The target is an SPX domain-containing protein from Prunus, and the sequence used here may be just one domain of it. The binding site is a helical surface that mixes aromatic and other nonpolar side chains with charged ones.

Target sequence: MGSPTKIPPILITTPAKNAEPLSQRNNKAEDVADGAAKSINFSSEDHDDVARIGKMRYDALIMEIKRLKIRLRWYQETLEKEKKKVKFHIRSVQIMKVRVRLAKGKGMREAEARKGFELFCEFAKCVVPSYNWDGIAME

Starting design, a 73-residue minibinder: MSIEEKMRRVASQFGSYGDLVYTYLYGVKEGYLDKEQLEKGIEILLRYASPEQKERNKKLVEELVEEILKELQ

Co-folded model of the target and the binder:
Amino acid sequence: MGSPTKIPPILITTPAKNAEPLSQRNNKAEDVADGAAKSINFSSEDHDDVARIGKMRYDALIMEIKRLKIRLRWYQETLEKEKKKVKFHIRSVQIMKVRVRLAKGKGMREAEARKGFELFCEFAKCVVPSYNWDGIAME
Amino acid sequence: MSIEEKMRRVASQFGSYGDLVYTYLYGVKEGYLDKEQLEKGIEILLRYASPEQKERNKKLVEELVEEILKELQ
């Protein structure tokens, strides 16, 4: 549990070192190659347990990777939806600005257009509160 | 009657704010807004309307939004 932030780099919590020391170094003499094979055979039950545990750990990591990929895709899709909302509101606000400018000097039409612009800006702030809407003020 | 014509008809019930309501409905139709977001925008727009206008216009919008969402499926 090495990360204090909510950003994951979750270090793999398993100490990597239960895995295997390098045992191949005892393979040296050619006649000893038979001995090394016999040594491996003599520990075949332990070898099978280590292999089984290693496979279980590998399978667990694969499942975790799959879960993380699913979560990443969900975040990416969510982000794209938010980007679309921002683009929609920015474009709509610009259209409303044009309507106000075209109504300038036309009395009640101008007042109504300005009120519509204000209401749309309030709506945009409500829907995407994380965006900085201050740059869209009407002159 | 097409969905677009229905959108214009419902939007016209909001008078001078019709273009704004049409924009909200367009947002739902195109997938930029969901139903809850549209309803929040309509609530803001109707904040100072009479209770009768609020009820009538909210119902018109809700019925059309349901129809729009059904056609998107």

All structures and binding effects described here are computed estimates, and only experiments could confirm them. Each variant makes one or two replacements in the binder and is compared with the running best, which at first is the starting design.

## Variant 1: Y24F

Binder Tyr24, in helix 2, rests against target Phe120 and Phe123. What happens when Y24F removes its hydroxyl?

Prediction: Binding is essentially unchanged, and the starting design stays. The variant has no reliable pose, so there are no contacts to interpret.

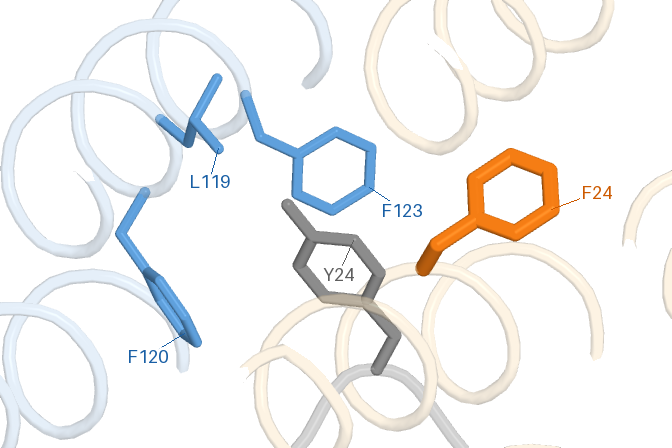
Y24F near target Leu119, Phe120 and Phe123, with the old side chain gray, the new one orange and target residues blue. In every panel, a dashed line is a polar contact in that particular model; the text goes by what most predictions agree on, which may be fewer bonds.

## Variant 2: L20R

Also in helix 2, Leu20 touches target Met96 and Phe120. How does L20R, a long, positive side chain, fare there?

Prediction: It ranks lower, and its placement is uncertain. Arginine may sit poorly against nonpolar residues with the target's positive Arg99 and Lys115 in the neighborhood.

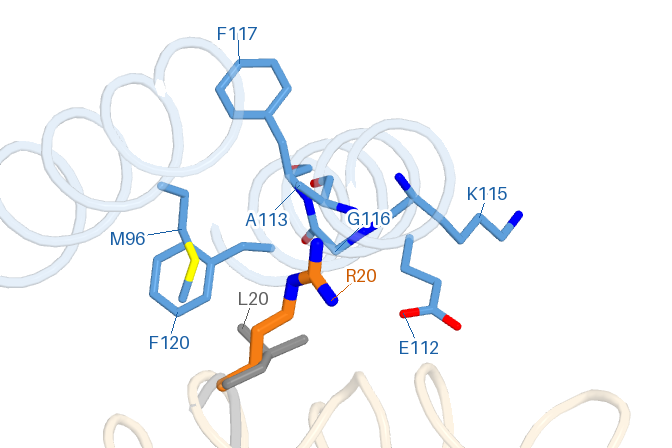
L20R laid onto the earlier pose, near target Met96, Lys115, Gly116 and Phe120.

## Variant 3: R47Y

The binder's loop residue Arg47 forms a salt bridge with target Glu122 but also lies near the like charge of target Lys115. What does the neutral ring of R47Y do?

Prediction: Predicted binding is weaker, with no dependable pose. Giving up the salt bridge probably costs more than easing the repulsion returns.

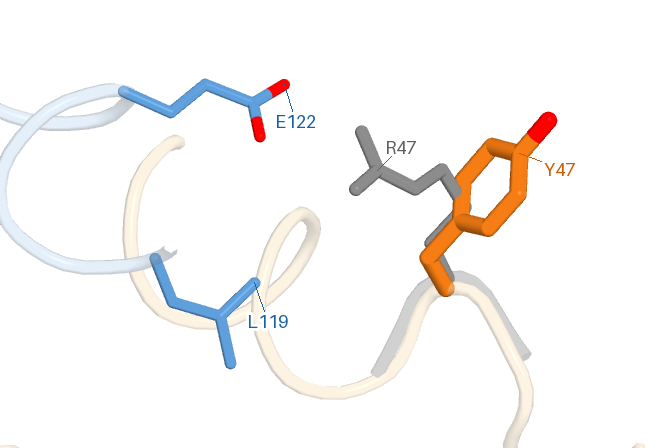
R47Y laid onto the earlier pose, beside target Leu119 and Glu122.

## Variant 4: Q37F+I44F

In helix 3, Gln37 meets target Val127 and Ile44 meets target Glu122. What if Q37F+I44F makes both aromatic?

Prediction: The pair scores below the running best and has no settled position. The rings may be too bulky, though neither can be singled out.

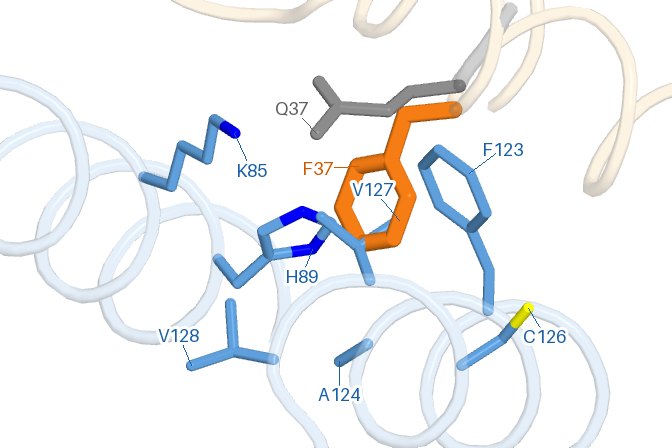
Q37F laid onto the earlier pose, near target Lys85, Phe123 and Val127.

## Variant 5: L20D

What if L20D puts a short, acidic side chain where leucine touches target Met96 and Phe120?

Prediction: Predicted binding is reduced, and the pose is unreliable. Aspartate holds its charge close to the backbone and probably offers too little carbon to cover these residues.

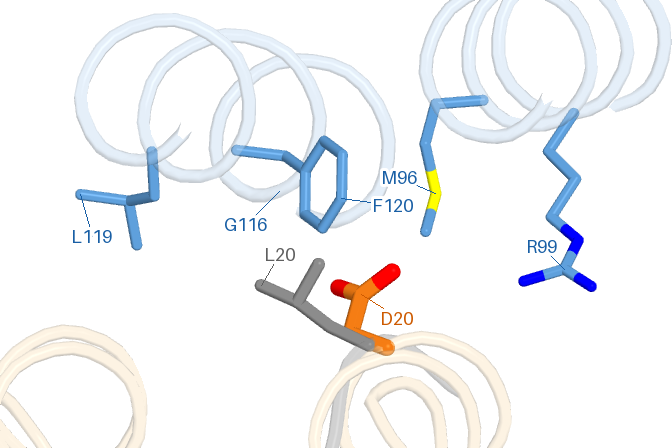
L20D near target Met96, Arg99 and Phe120.

## Variant 6: S16E

Ser16, in a binder loop, only grazes target Arg99 and Glu112. How does the added charge of S16E play out?

Prediction: The variant ranks about level and is not kept. Attraction to the arginine might offset repulsion from the glutamate, but the pose is too uncertain to tell.

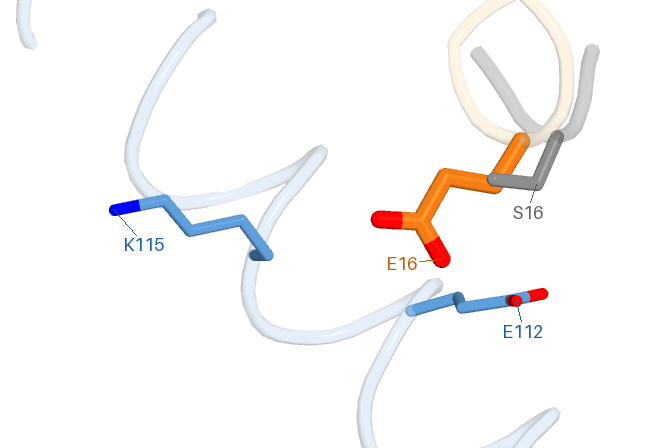
S16E laid onto the earlier pose, near target Glu112 and Lys115.

## Variant 7: Q37W

Gln37 lies against target Val127. What does the large indole of Q37W do there?

Prediction: The result is a predicted loss, without a trustworthy pose. Both variants with a ring at this position have ranked lower, which suggests limited room.

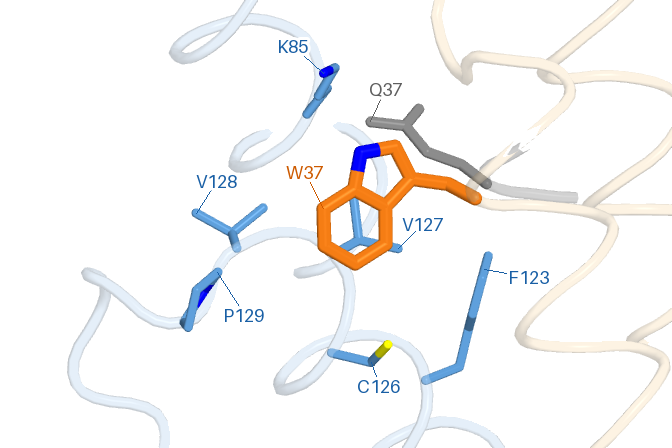
Q37W laid onto the earlier pose, near target Phe123, Cys126 and Val127.

## Variant 8: T23F+Y32W

Thr23 in helix 2 contacts target Phe88 and Phe120, while the loop residue Tyr32 contacts target Lys84 and Phe88. How does enlarging both with T23F+Y32W turn out?

Prediction: It ranks lower and cannot be placed with confidence. Crowding around target Phe88 is plausible, from either replacement or both.

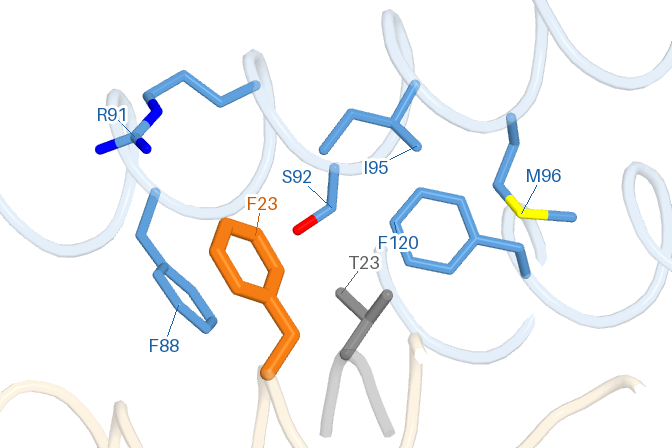
T23F near target Phe88, Ser92, Met96 and Phe120.

## Variant 9: D19G

Asp19, in helix 2, lies against target Arg99 and forms a salt bridge with it. What follows when D19G removes the side chain?

Prediction: Predicted binding is weaker, and no clear pose emerges. Glycine cannot replace that contact and may also loosen the helix.

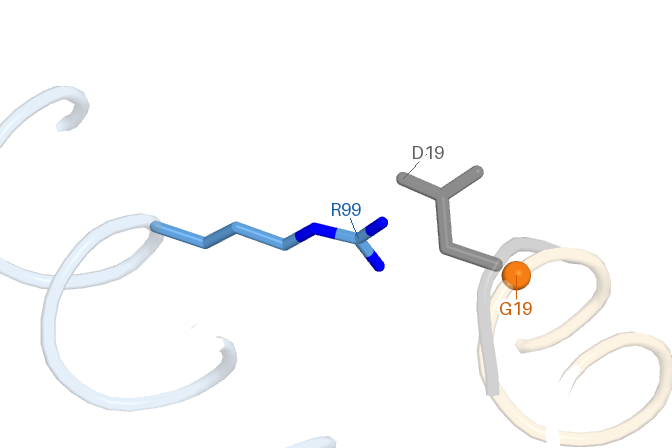
D19G opposite target Arg99.

## Variant 10: D19W+Y24M

Asp19 pairs with target Arg99, and Tyr24 touches target Phe120 and Phe123. What if D19W+Y24M adds a ring at the first position and swaps one for a flexible chain at the second?

Prediction: This variant ranks higher and becomes the running best. Trp19 gives up the salt bridge but spreads across target Met96, Arg99 and Gly116, while Met24 keeps the contact with Phe123. Binder Ile44 and Leu45 also reach target Phe123 and Leu119, respectively. Broader nonpolar contact is a likely reason, though the two replacements share the credit.

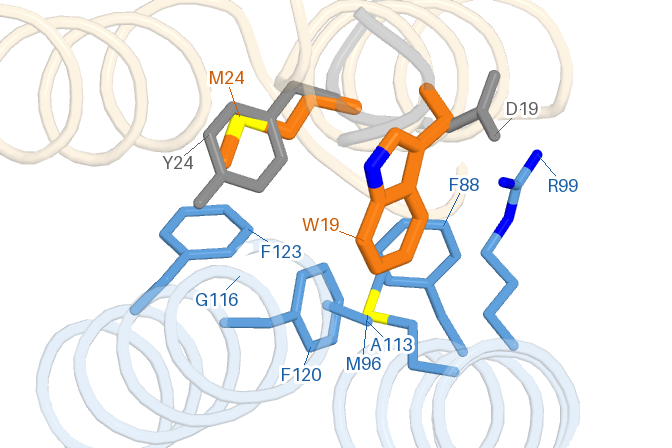
D19W+Y24M with target Met96, Arg99, Gly116, Phe120 and Phe123.

## Variant 11: L33V+G41D

The loop residue Leu33 touches target Phe88 and Phe123, and Gly41 in helix 3 just brushes Phe123. What comes of L33V+G41D?

Prediction: It scores far below the running best, with no credible pose. Valine may fall short of the rings, aspartate may force a charge against one, or both.

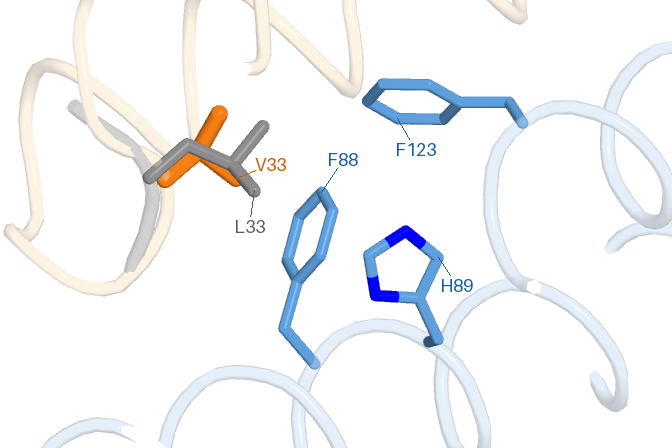
L33V laid onto the earlier pose, near target Phe88, His89 and Phe123.

## Variant 12: W19G

Trp19 now covers target Met96, Arg99 and Gly116. What does W19G change?

Prediction: Predicted binding is reduced, and the placement becomes doubtful. Glycine has now done worse than both aspartate and tryptophan, so this position seems to need a side chain that engages the target or steadies the helix.

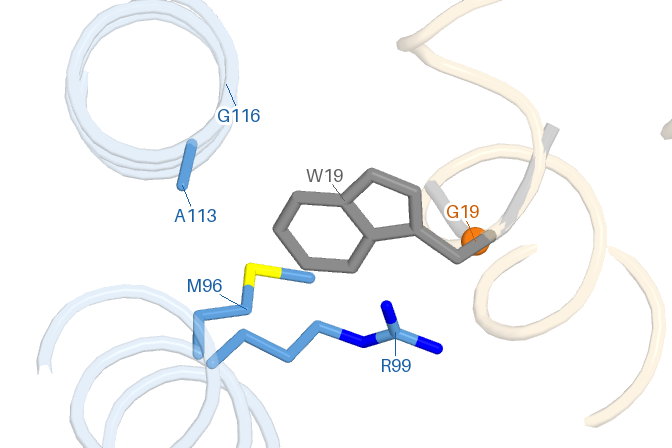
W19G laid onto the earlier pose, near target Met96, Arg99 and Gly116.

## Variant 13: L20E

In the running best, Leu20 touches target Met96, Gly116 and Phe120. How does the glutamate of L20E compare?

Prediction: Predicted binding is much stronger, and L20E is carried forward. Glu20 keeps all three contacts. Binder Ser16, Met24 and Leu33 gain contacts with target Glu112, Phe120 and His89, respectively, while binder Gln37 loses one with target Lys85.

Glutamate's extra carbon may preserve packing that aspartate could not, with a charge better suited than arginine's to the basic residues nearby. However, no salt bridge appears, and those two were tried before D19W+Y24M. The contacts do not fully explain so large a gain.

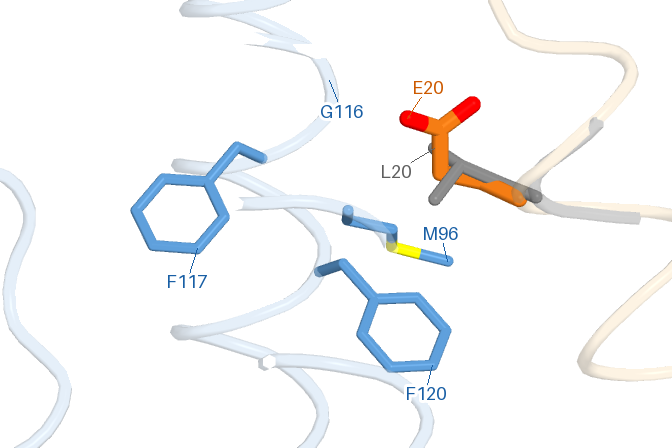
L20E against target Met96, Gly116 and Phe120.

## Variant 14: S16F+Y26K

Ser16 now touches target Glu112, and Tyr26 in helix 2 leans on target Phe88. What is the effect of S16F+Y26K?

Prediction: The pair ranks lower. Phe16 contacts target Arg109 and Glu112, but Lys26 makes no lasting contact, and binder Leu33 loses target His89. Uncovering Phe88 may be the cost, although neither replacement is tested alone.

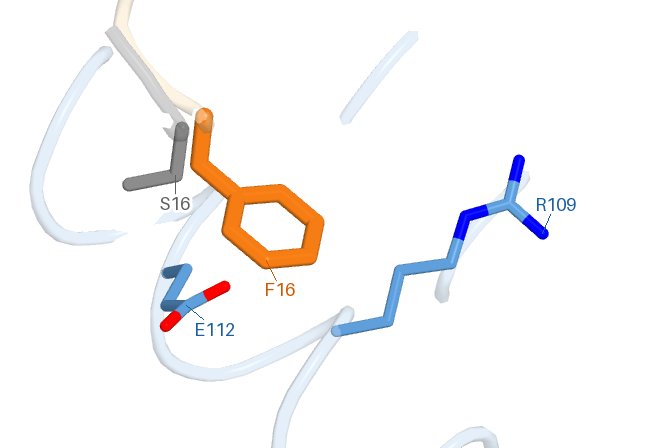
S16F beside target Arg109 and Glu112.

## Variant 15: T23D

Thr23 sits among target Phe88, Met96 and Phe120. What does T23D, similar in size but charged, do there?

Prediction: It brings a large predicted loss. Asp23 keeps Phe88 and hydrogen-bonds to target Ser92, but lets go of Met96 and Phe120. Binder Trp19 also loses Met96, and binder Tyr48 loses target Lys115. One hydrogen bond probably cannot pay for a charge in this nonpolar cluster and the lost packing.

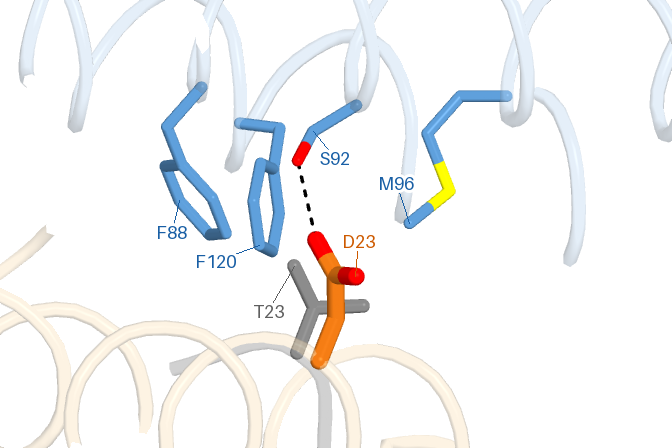
T23D among target Phe88, Ser92, Met96 and Phe120.

## Variant 16: G27A

Gly27, in helix 2, makes only glancing contact with target Phe88. What does the methyl group of G27A do?

Prediction: Predicted binding is improved, making this the running best. Ala27 settles against Phe88. Binder Tyr32 gains contact with target Lys85 and a backbone hydrogen bond to His89, while binder Leu33 trades target His89 for Val127. The methyl probably fills a small gap, and alanine also favors a helix more than glycine does.

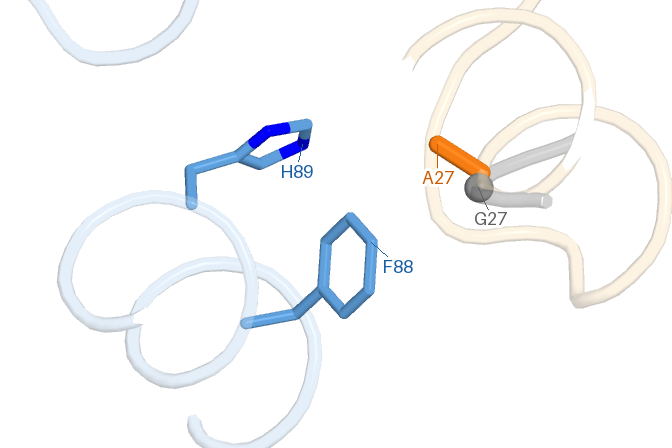
G27A next to target Phe88 and His89.

## Variant 17: D34S

The loop residue Asp34 has no consistent contact with the target. Does D34S make a difference?

Prediction: Predicted binding is about unchanged, so Asp34 stays. Ser34 makes no steady contact either, which probably explains the result. Elsewhere, binder Lys40 gains target Cys126 and binder Tyr32 loses target Lys84.

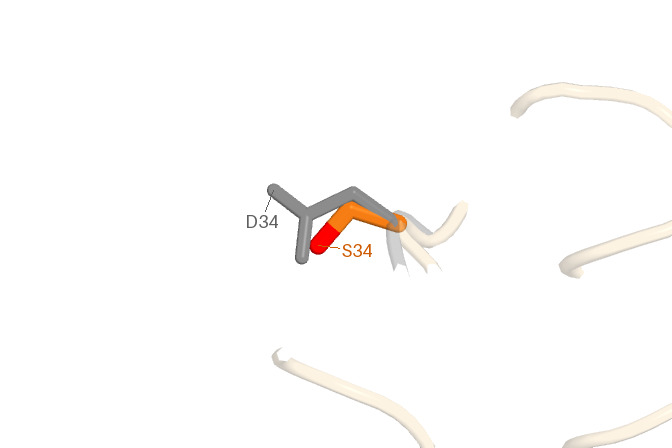
D34S, with no target residue close enough to be drawn.

## Variant 18: L33I+I44F

Leu33 touches target Phe123 and Val127, and Ile44 spans target Leu119, Glu122 and Phe123. How does L33I+I44F fare?

Prediction: It scores below the running best. The binder shifts: Ile33 keeps only Phe123, and Phe44 lies against target Lys115 and Leu119. Binder Tyr17 trades target Gly116 and Leu119 for Glu112, Ser16 swaps its packing against Glu112 for a hydrogen bond, and Met24 gains Leu119. The new shapes may push the binder out of register. Both variants containing I44F rank lower, but neither isolates it.

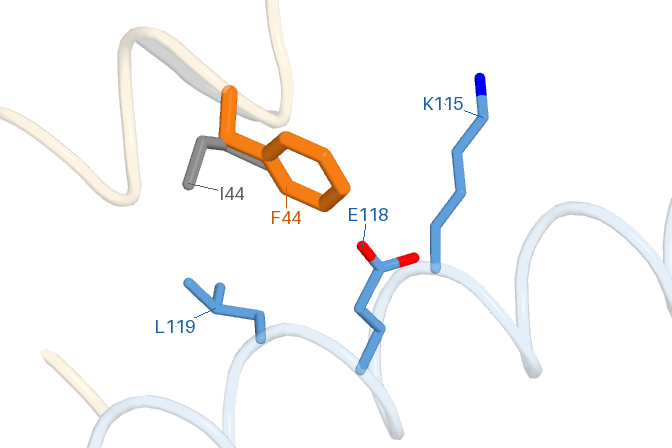
I44F near target Lys115, Glu118 and Leu119, with the old binder laid onto the new pose.

## Variant 19: G41D

Gly41 lies at the fringe of contact with target Phe123. What does G41D do on its own?

Prediction: Predicted binding is far weaker, and no reliable pose remains. There is probably no room for a charged side chain against that ring. G41D alone could therefore account for the loss in variant 11, leaving the effect of L33V unknown.

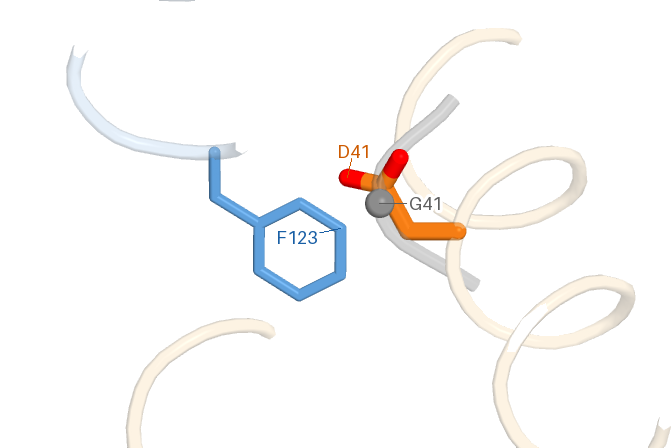
G41D beside target Phe123.

## The final design

The overall best is variant 16, which carries D19W+L20E+Y24M+G27A. It ranks far higher than the starting design, and its interface is predicted with confidence.

Final sequence: MSIEEKMRRVASQFGSYGWEVYTMLYAVKEGYLDKEQLEKGIEILLRYASPEQKERNKKLVEELVEEILKELQ

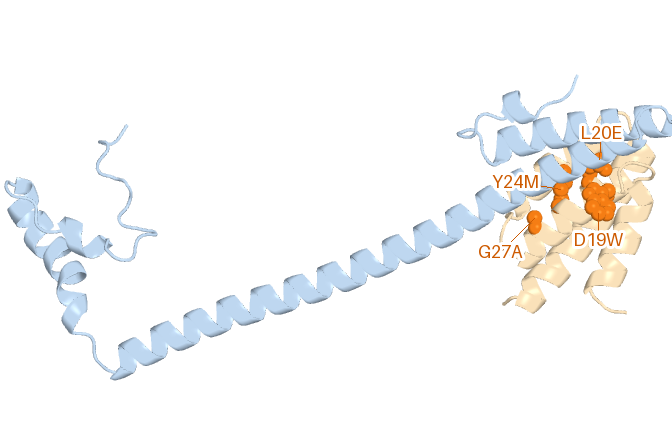
The final complex, with the target pale blue, the binder pale orange and the side chains that differ from the start as orange spheres.

## What this target wants

The predictions favor close coverage of target Phe88, Met96, Leu119, Phe120 and Phe123, largely by the binder's helix 2. There, they favor tryptophan at 19 across target Met96 and Arg99, together with flexible methionine at 24 against Phe120 and Phe123. Glutamate at 20 brings the largest predicted gain, in the presence of that pair. Small, uncharged Thr23 and Ala27 suit the surface around target Phe88, with binder Tyr26 and Tyr32 alongside.

Beyond that helix, the favored design keeps Tyr17 against target Lys115, Gly116 and Leu119, aliphatic Leu33 and Ile44 on target Phe123, and Arg47 paired with target Glu122. Glycine at 41 seems to leave needed space, while position 34 appears to matter little.

The predictions argue most strongly against aspartate at 23 or 41, next to the target's aromatic rings. They also disfavor glycine at 19, arginine or aspartate at 20, tryptophan at 37 and tyrosine at 47. New aromatic rings at 16, 23 and 44, and a larger one at 32, appear only in losing pairs, so the case against each is less certain.